# A minibinder against a thiol:disulfide interchange protein

A valine in a loop just ahead of a β-strand marked this binding site, lying against a pair of the starting binder's leucines. The target was a thiol:disulfide interchange protein from Pseudomonadota, and the design was a 74-residue minibinder. All structures and binding effects here were computed, and experiments would be needed to confirm them.

Target sequence: MTIRTLLFITLSFFTVTAFAQSVPKDVIKASKIPAHTVGLGVIASWSVPKPVQDKAAALIPDQLPDSVVTTPVPGLYEVTFGTQVVYLFEDGRHLLSGDLIDLDAGANLTEDARKSGRKAVIDGLDEAGMVVFSPSETISSITVFTDPECGYCVRLHKEINQLLAAGVQVRYLAYPRAGVQSSSFDTLVSVWCSDDPQQAMTDAKSGRAVEPRSCRTDIARHMEAAQGVGVRGTPTIVLQDGKTIPGYVPAGELIPMAHAAASAIN

Starting binder: MRSGEFIVRDKDDPDLPVLNAIFEDSKDENGNDIVAVYAYDPDSNEVYILELPPGSDDPNKIKRIVIKYLKSQQ

Predicted complex (target, then binder):
């Protein structure tokens, strides 16, 4: 691995694109170059010690960590696997499982990393595969794992116009609590495959019949995402910053929480 | 100041390369603060080099930006 060699190439970038493509707006400059252009295979020193890299790669058989990054504590490194966060010491011989709290800021750095992991799971889903209720002007967005037979899911849905009026977009993900061989799953498939999924969702949560339909849906991906987020019941609400509310919260309380999470990611 | 390494992978798009990447605070050619990302493709032996705004320190956000960039180059 010669990735550290690239750190000695000075930060002068020549943009070389093989295609007439735009770059994402979050990218100031981008290029792609042969690795040999940046050095003759010289291995550069790594900001993460080799013992830490090696141990992190070996912690879970057949699974590499998603990231290994420095912390404010010298000699302590944050290692993530999805939403799981552990720490390795620089010698690669000691592991700490627990929370790292910045006492000056009053911040739980470990929970911040977990929230980032949950947000990444939700952001990896295609919004076109969700059932989305949109306000006329979106101020914030919530993502809700829902089951049409769950009483608190029905209660949340009865408040949906209050959420929309406050500028809160609601994105439903399917979570049939009894699994794929359940009436909830069949109802959710019919909702997702409806010509008007928003109306079908409202009908289902009002106890009205939904026309039976089938098609290819993202419901399996929603159930996989629920595992990644750690969903244990419905409703489970994921805010824009990855904060997760396990259960029902009345709209009057939910609205300011949703707005605060949207502001926190700006 | 955060820095570190991460893996860029989109499980839903197997045509995208899997990259071994690092990020760190740096400066551009004019001395302005940036976050430099170096994402190495071991299969093609090429390196993607991205400059991001200062303060880009969340590897999950950076990974998503790199994936968007890769898709824009297809």
């Amino acid at each position: 691995m010669t990735i550290r060699t690239l750190l000695f190439i000075t930060l002068s970038f020549f943009t070389v694109t093989a295609f007439a493509q735009s770059v994402p707006k979050d990218v100031i400059k981008a290029s792609k170059i042969p690795a040999h252009t940046v050095g003759l295979g010289v291995i550069a020193s790594w900001s993460v010690p080799k013992p830490v890299q090696d141990k992190a790669a070996a912690l879970i058989p057949d699974q590499l960590p998603d990231s290994v990054v420095t912390t404010p504590v010298p000699g302590l490194y944050e290692v993530t696997f999805g939403t799981q966060v552990v720490y390795l010491f620089e010698d690669g011989r000691h592991l700490l499982s627990g929370d790292l709290i910045d006492l000056d800021a009053g911040a739980n750095l470990t929970e911040d990393a977990r929230k980032s992991g949950r947000k990444a799971v939700i952001d990896g889903l295609d919004e076109a595969g969700m059932v989305v209720f949109s306000p006329s002007e979106t101020i914030s967005s919530i993502t809700v794992f829902t089951d049409p037979e769950c009483g608190y899911c029905v209660r949340l849905h009865k408040e949906i116009n209050q959420l929309l009026a406050a500028g809160v977009q609601v994105r439903y993900l399917a979570y049939p609590r009894a699994g794929v061989q359940s009436s909830s799953f069949d109802t959710l498939v019919s909702v997702w495959c409806s010509d008007d999924p928003q109306q079908a969702m409202t009908d289902a949560k009002s106890g009205r019949a939904v026309e039976p339909r089938s098609c290819r849906t993202d419901i399996a991906r929603h159930m996989e995402a629920a595992q990644g987020v750690g969903v244990r019941g419905t409703p489970t609400i994921v805010l824009q910053d990855g904060k997760t509310i396990p259960g029902y919260v009345p709209a009057g309380e939910l609205i300011p929480m949703a707005h605060a999470a949207a502001s926190a990611i700006n | 100041m955060r820095s570190g390494e991460f893996i860029v992978r989109d499980k839903d798009d197997p045509d995208l390369p899997v990259l071994n990447a690092i990020f760190e605070d740096s400066k551009d050619e004019n001395g302005n603060d940036i976050v430099a990302v170096y994402a190495y493709d071991p299969d093609s032996n090429e390196v993607y080099i991205l400059e991001l705004p200062p303060g880009s320190d969340d590897p999950n956000k950076i990974k998503r930006i790199v994936i968007k960039y890769l898709k824009s180059q297809q």

Backbone hydrogen bonds paired binder strand 1 with target Asp66, Val68 and Thr70, and binder strand 4 with the target stretch from Ile28 to Ala35. The binder's helix lay across target residues including Pro24 and Asp26. Each variant was built on the best design so far, called the baseline, and compared with it. Mutations always refer to the binder.

## Strands 1 and 2 and their surroundings

I22A+I65T was predicted to be neutral for binding. Binder Ile22, on strand 2, had packed against target Ile3, Leu7 and Trp46, whereas alanine only grazed Ser47. In the helix, binder Ile65 had rested on target Asp26, and threonine made only faint contact with Pro24, Asp26 and Val27. Neither isoleucine appeared essential, although new packing elsewhere, such as binder Tyr40 on target Leu40, may have offset the losses. The baseline stayed as it was.

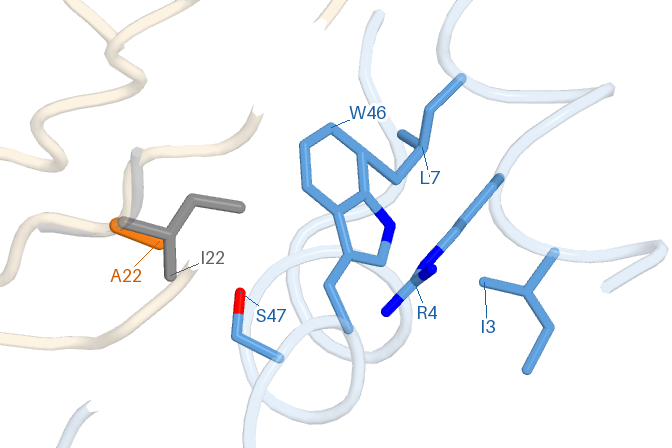
The I22A site near target Ile3, Leu7, Trp46 and Ser47, with the old side chain in gray, the new one in orange and target residues in blue. Dashes in these pictures mark polar contacts in a single prediction; the description keeps to bonds found in a majority of the models.

In models of the complex, the S3E variant bound far less favorably than the baseline. Binder Ser3, on strand 1, had hydrogen-bonded to target Thr70, including a link between their backbones. With glutamate, the binder could not be placed reliably, so there were no new contacts to inspect. A longer, charged side chain may have been hard to accommodate beside the paired strands.

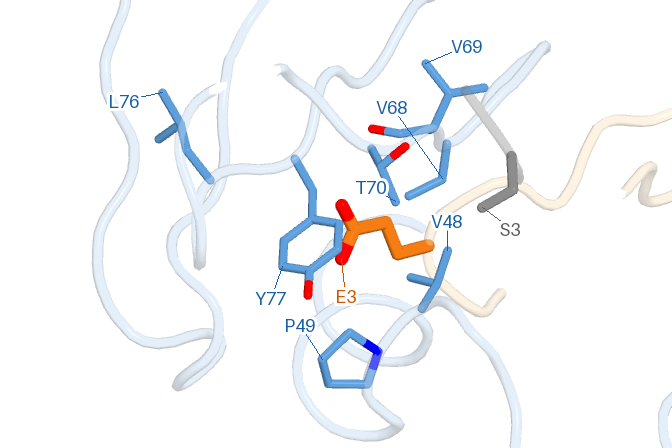
S3E, with the variant laid onto the earlier design's pose, near target Val48, Val68, Val69 and Thr70.

The computed effect of S3T+L50F on binding was unfavorable. Threonine preserved the hydrogen bonds to target Thr70 and added packing against it. On strand 4, phenylalanine kept binder Leu50's contact with target Val27 and also reached Ala30. These extra contacts did not explain the decline, which could not be assigned to either mutation alone.

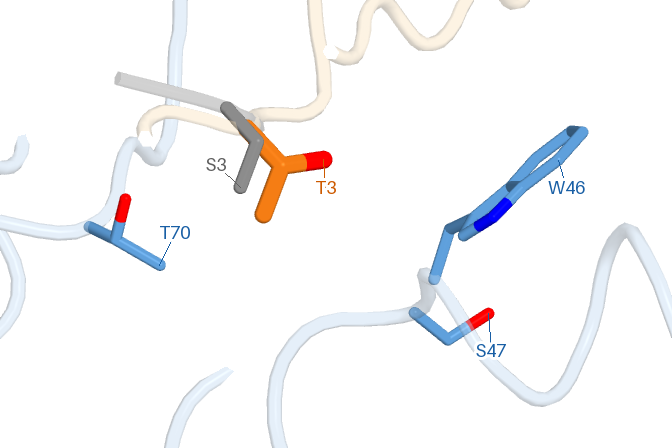
S3T beside target Trp46, Ser47 and Thr70.

For the N20E variant, the prediction was about the same binding as the baseline. Binder Asn20, on strand 2, had touched target Met1, while glutamate found no lasting partner. A contact with the very end of the target chain, often a mobile region, probably contributed little. The starting design remained the baseline.

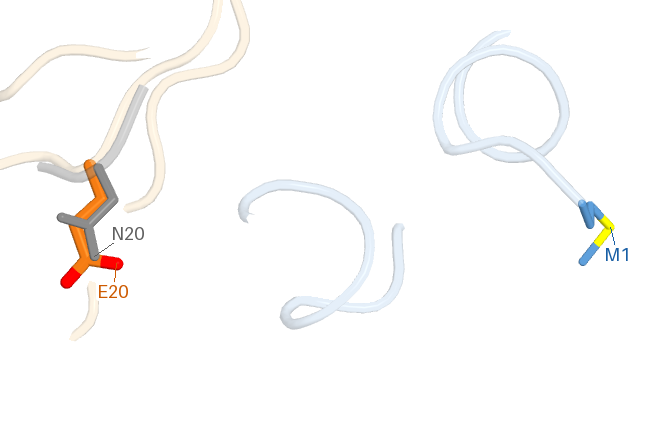
N20E near target Met1.

## Around target Val27 and Val68

With L52Q, the binder was expected to bind much less strongly. Binder Leu52, at the end of strand 4, had packed on target Val27, and the glutamine variant gave no dependable model of the complex. Glutamine is close to leucine in size, but its amide needs hydrogen-bond partners that a valine side chain cannot supply. The position therefore seemed to call for a nonpolar residue.

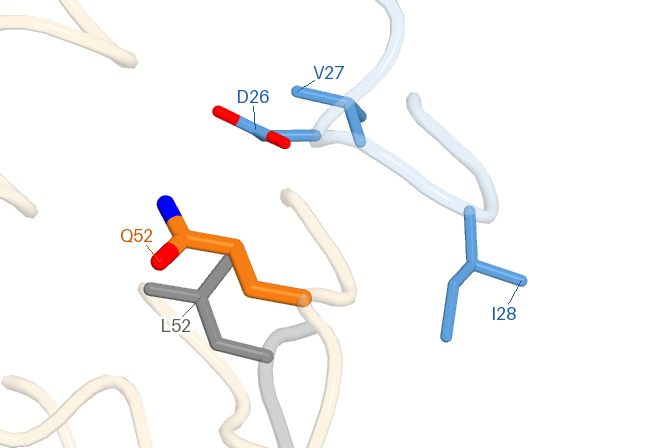
L52Q beside target Asp26, Val27 and Ile28.

E5I+E24W was predicted to be favorable for binding. Binder Glu5, on strand 1, had packed against target Trp46, Gln53 and Val68 and hydrogen-bonded to Gln53. Isoleucine gave up that hydrogen bond and the Trp46 contact, but packed on Val48, Gln53 and Val68 and kept the backbone pairing with Val68. On strand 2, binder Glu24 had lacked a stable partner, whereas tryptophan reached target Ile43. Nearby, binder Ser3 gained contact with target Ser47, and binder Arg2 lost its salt bridge to target Glu78.

Both mutations put a hydrophobic side chain in place of a charge near nonpolar target surface. That plausibly explained the gain, though their separate shares were unknown. This variant became the baseline.

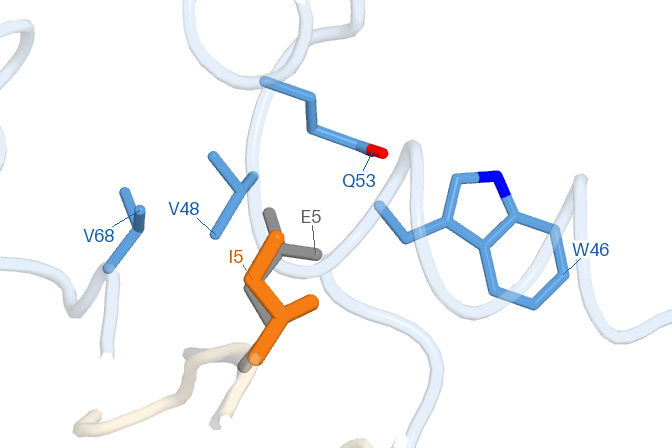
E5I among target Trp46, Val48, Gln53 and Val68.

When modelled with the target, the I5S+R9M variant bound far less favorably than the new baseline. Serine retained the backbone pairing with target Val68 but lost binder Ile5's packing on Val48, Gln53 and Val68. Binder position 9, in a loop, had no persistent target contact as either arginine or methionine. The lost packing was the likelier cause, suggesting that strand pairing alone was not enough, but an indirect effect of R9M could not be excluded.

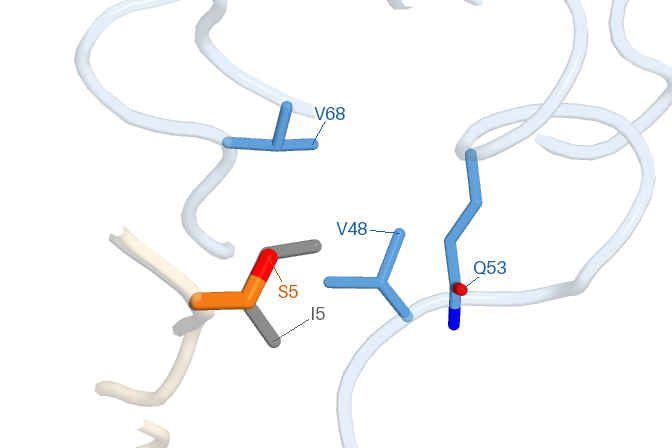
I5S facing target Val48, Gln53 and Val68.

## Strand 4 and its adjoining loop

The estimated effect of L50I on binding was essentially nil. Isoleucine packed on target Val27 just as binder Leu50 had. This contact apparently tolerated a change in branching when size and nonpolar character were preserved. The baseline kept its leucine.

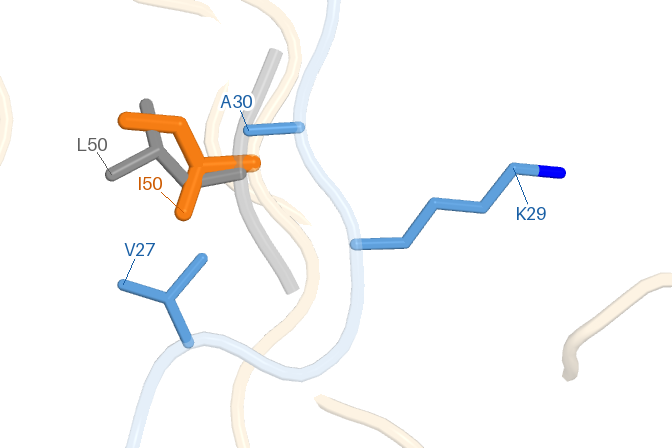
L50I near target Val27, Lys29 and Ala30.

For G4D+E51Q, the models indicated much weaker binding. Binder Gly4, on strand 1, had lain lightly against target Ser47, Val48, Val68 and Val69, while aspartate only brushed Thr70. On strand 4, glutamine kept binder Glu51's backbone bonds to target Ile28 and Lys29 and its packing on Lys29, but lost a contact with Leu11.

The binder also shifted on the target, and binder Arg2 and Ser3 lost their hydrogen bonds to the backbones of target Thr70 and Ser47, respectively. A charged side chain where glycine had allowed a close approach could have displaced strand 1. However, removing a negative charge beside target Lys29 might also have mattered.

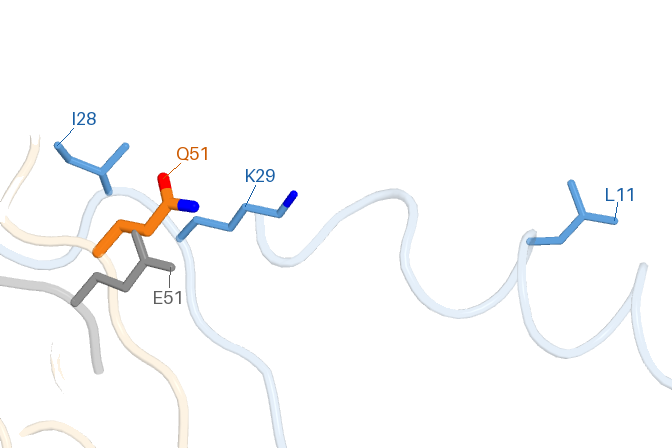
E51Q with target Leu11, Ile28 and Lys29.

Carrying L50K, the binder was predicted to hold the target far less strongly. Leucine had packed on target Val27, and with lysine no trustworthy binding arrangement emerged. Given that isoleucine was tolerated, the likely problem was placing a long, charged side chain against nonpolar surface.

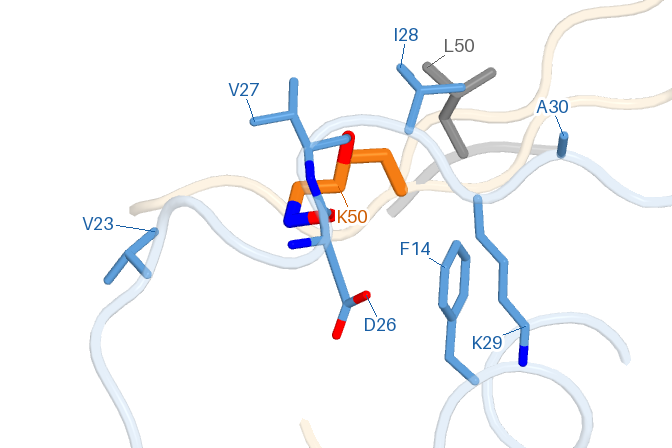
L50K near target Phe14, Val23, Val27 and Ala30.

P53K was computed to be favorable for binding. Binder Pro53, in the loop after strand 4, had packed on target Ile28. Lysine kept that contact, added packing on Asp26, hydrogen-bonded to the backbone of Lys25 and formed a backbone-to-backbone bond with Asp26. Binder Leu50 also reached target Ala30.

Proline has no backbone NH to donate, so replacing it probably let the strand pairing extend further. No salt bridge appeared, which pointed more to hydrogen bonding and packing than to lysine's charge. P53K joined E5I+E24W in the baseline.

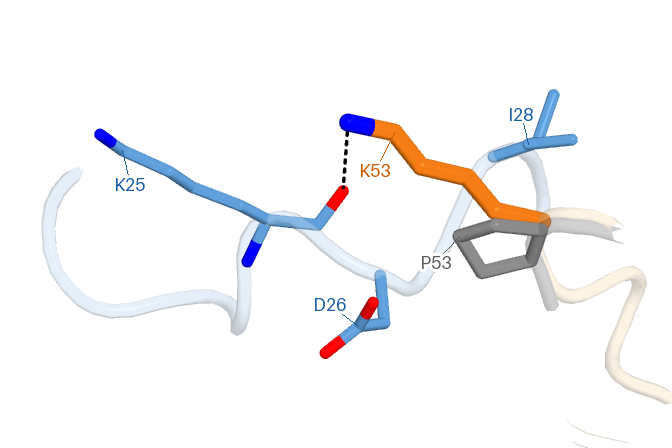
P53K alongside target Lys25, Asp26 and Ile28.

In the calculations, the V47L variant bound less favorably than this baseline. Binder Val47, on strand 4, had paired with the backbone of target Ile33 and packed on Ala35 and Leu40. Leucine kept all of this and added packing on Ile33, while binder Ser3 lost its hydrogen bond to target Ser47. The local contacts offered no clear explanation, but β-branched valine generally suits a strand better than leucine does.

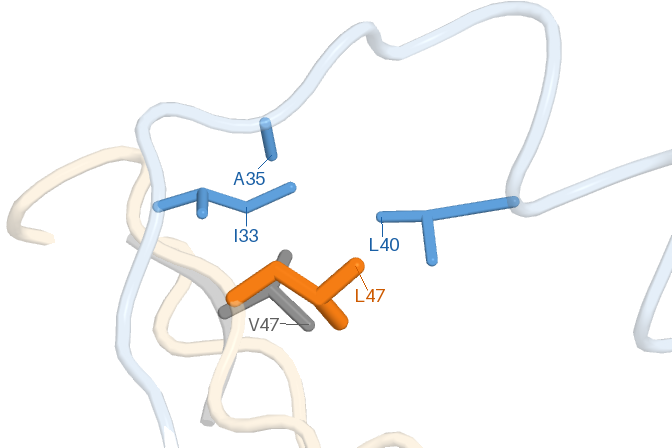
V47L against target Ile33, Ala35 and Leu40.

## The helical contacts and the rim

The modelled effect of I22V on binding was neutral. In this baseline, binder Ile22 had packed on Ile43 and Ala44 in a target helix, and the shorter valine touched only Ile43. Together with the earlier alanine variant, this suggested that bulk at position 22 mattered little. Isoleucine was retained.

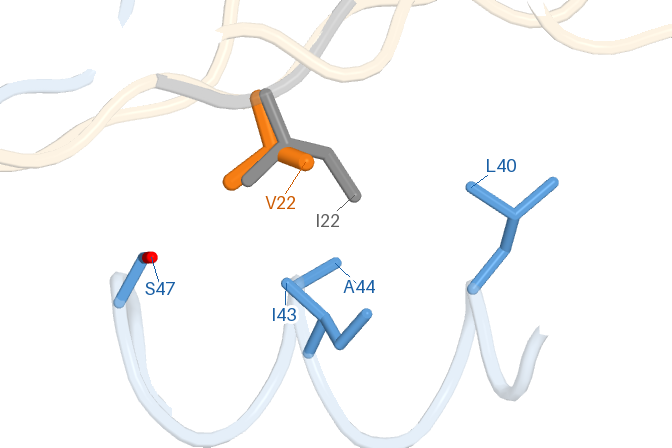
I22V near target Leu40, Ile43, Ala44 and Ser47.

For S3E+D12N, the forecast was weaker binding. This time glutamate was accommodated, keeping the hydrogen bonds to target Thr70 and packing on Ser47 and Thr70, but it lost binder Ser3's bond to the Ser47 backbone. In a binder loop, Asp12 had formed a salt bridge with target Arg221, which asparagine replaced with hydrogen bonds to Arg221 and the Gly124 backbone. Binder Trp24 also lost contact with target Ile43. The earlier S3E result made glutamate a suspect, but the baseline had since changed, and the lost salt bridge could have contributed.

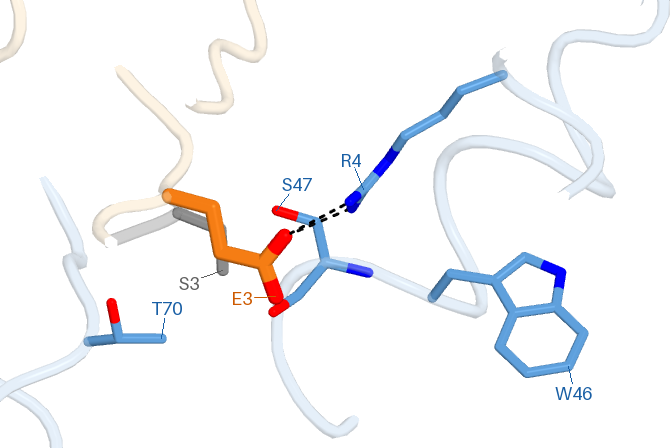
S3E near target Arg4, Trp46, Ser47 and Thr70.

With Y69I, the binder was expected to bind far less strongly. Binder Tyr69, in the helix, had packed on target Pro24 and Ala30, whereas isoleucine touched Val23 instead. Binder Lys61 gained a salt bridge to target Asp26, but binder Ser3 and Val47 lost contact with target Ser47 and Leu40, respectively. The aromatic ring probably spanned a space that the shorter, branched isoleucine could not fill.

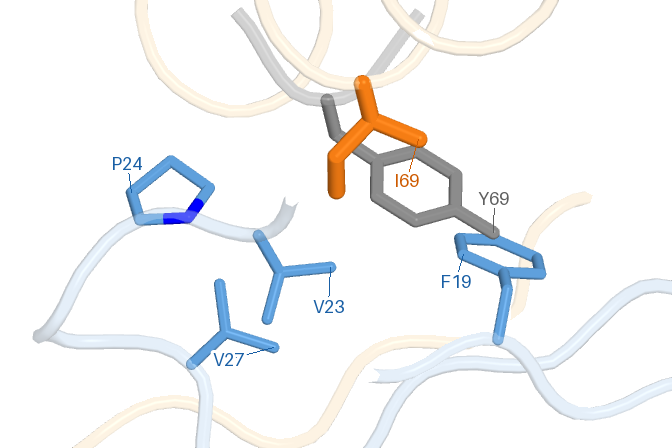
Y69I, with the old binder laid onto the new pose, near target Phe19, Val23, Pro24 and Val27.

## The whole interface

The best design carried E5I+E24W+P53K. It was predicted to bind far better than the starting binder, and its interface was modelled with confidence.

Final binder: MRSGIFIVRDKDDPDLPVLNAIFWDSKDENGNDIVAVYAYDPDSNEVYILELKPGSDDPNKIKRIVIKYLKSQQ

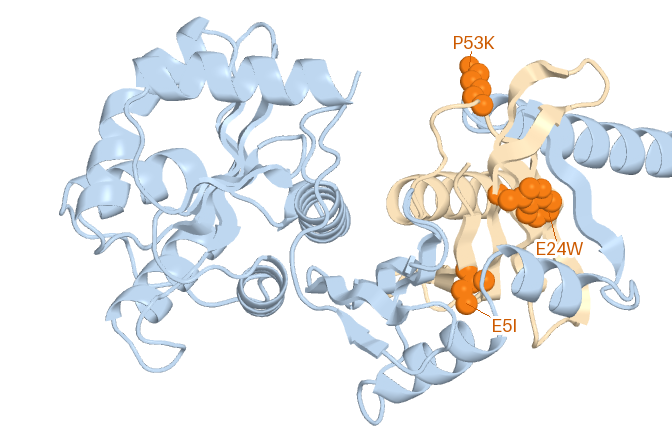
The final complex, with the target in pale blue, the binder in pale orange and the side chains that differ from the start as orange spheres.

The predictions favored a binder that paired with both target strands and backed that pairing with nonpolar packing. On strand 1, this meant a small serine at binder position 3 and isoleucine at 5, facing target Val48 and Val68. On strand 4, it meant valine at 47, leucine or isoleucine at 50 and leucine at 52, the last two against target Val27. Lysine at 53 was preferred to proline, probably for its backbone hydrogen bonding, and tyrosine at 69 suited target Pro24 and Ala30.

Binder Trp24, Gly4, Glu51 and Asp12 belonged to the favored design, but these positions were only varied alongside others. Positions 20, 22 and 65 appeared tolerant. The models argued against polar or charged side chains facing target Val27, glutamate at binder position 3, loss of the ring at 69 and, less certainly, a small polar residue at 5. Extra bulk on strand 4 brought no predicted benefit, even when it added contacts.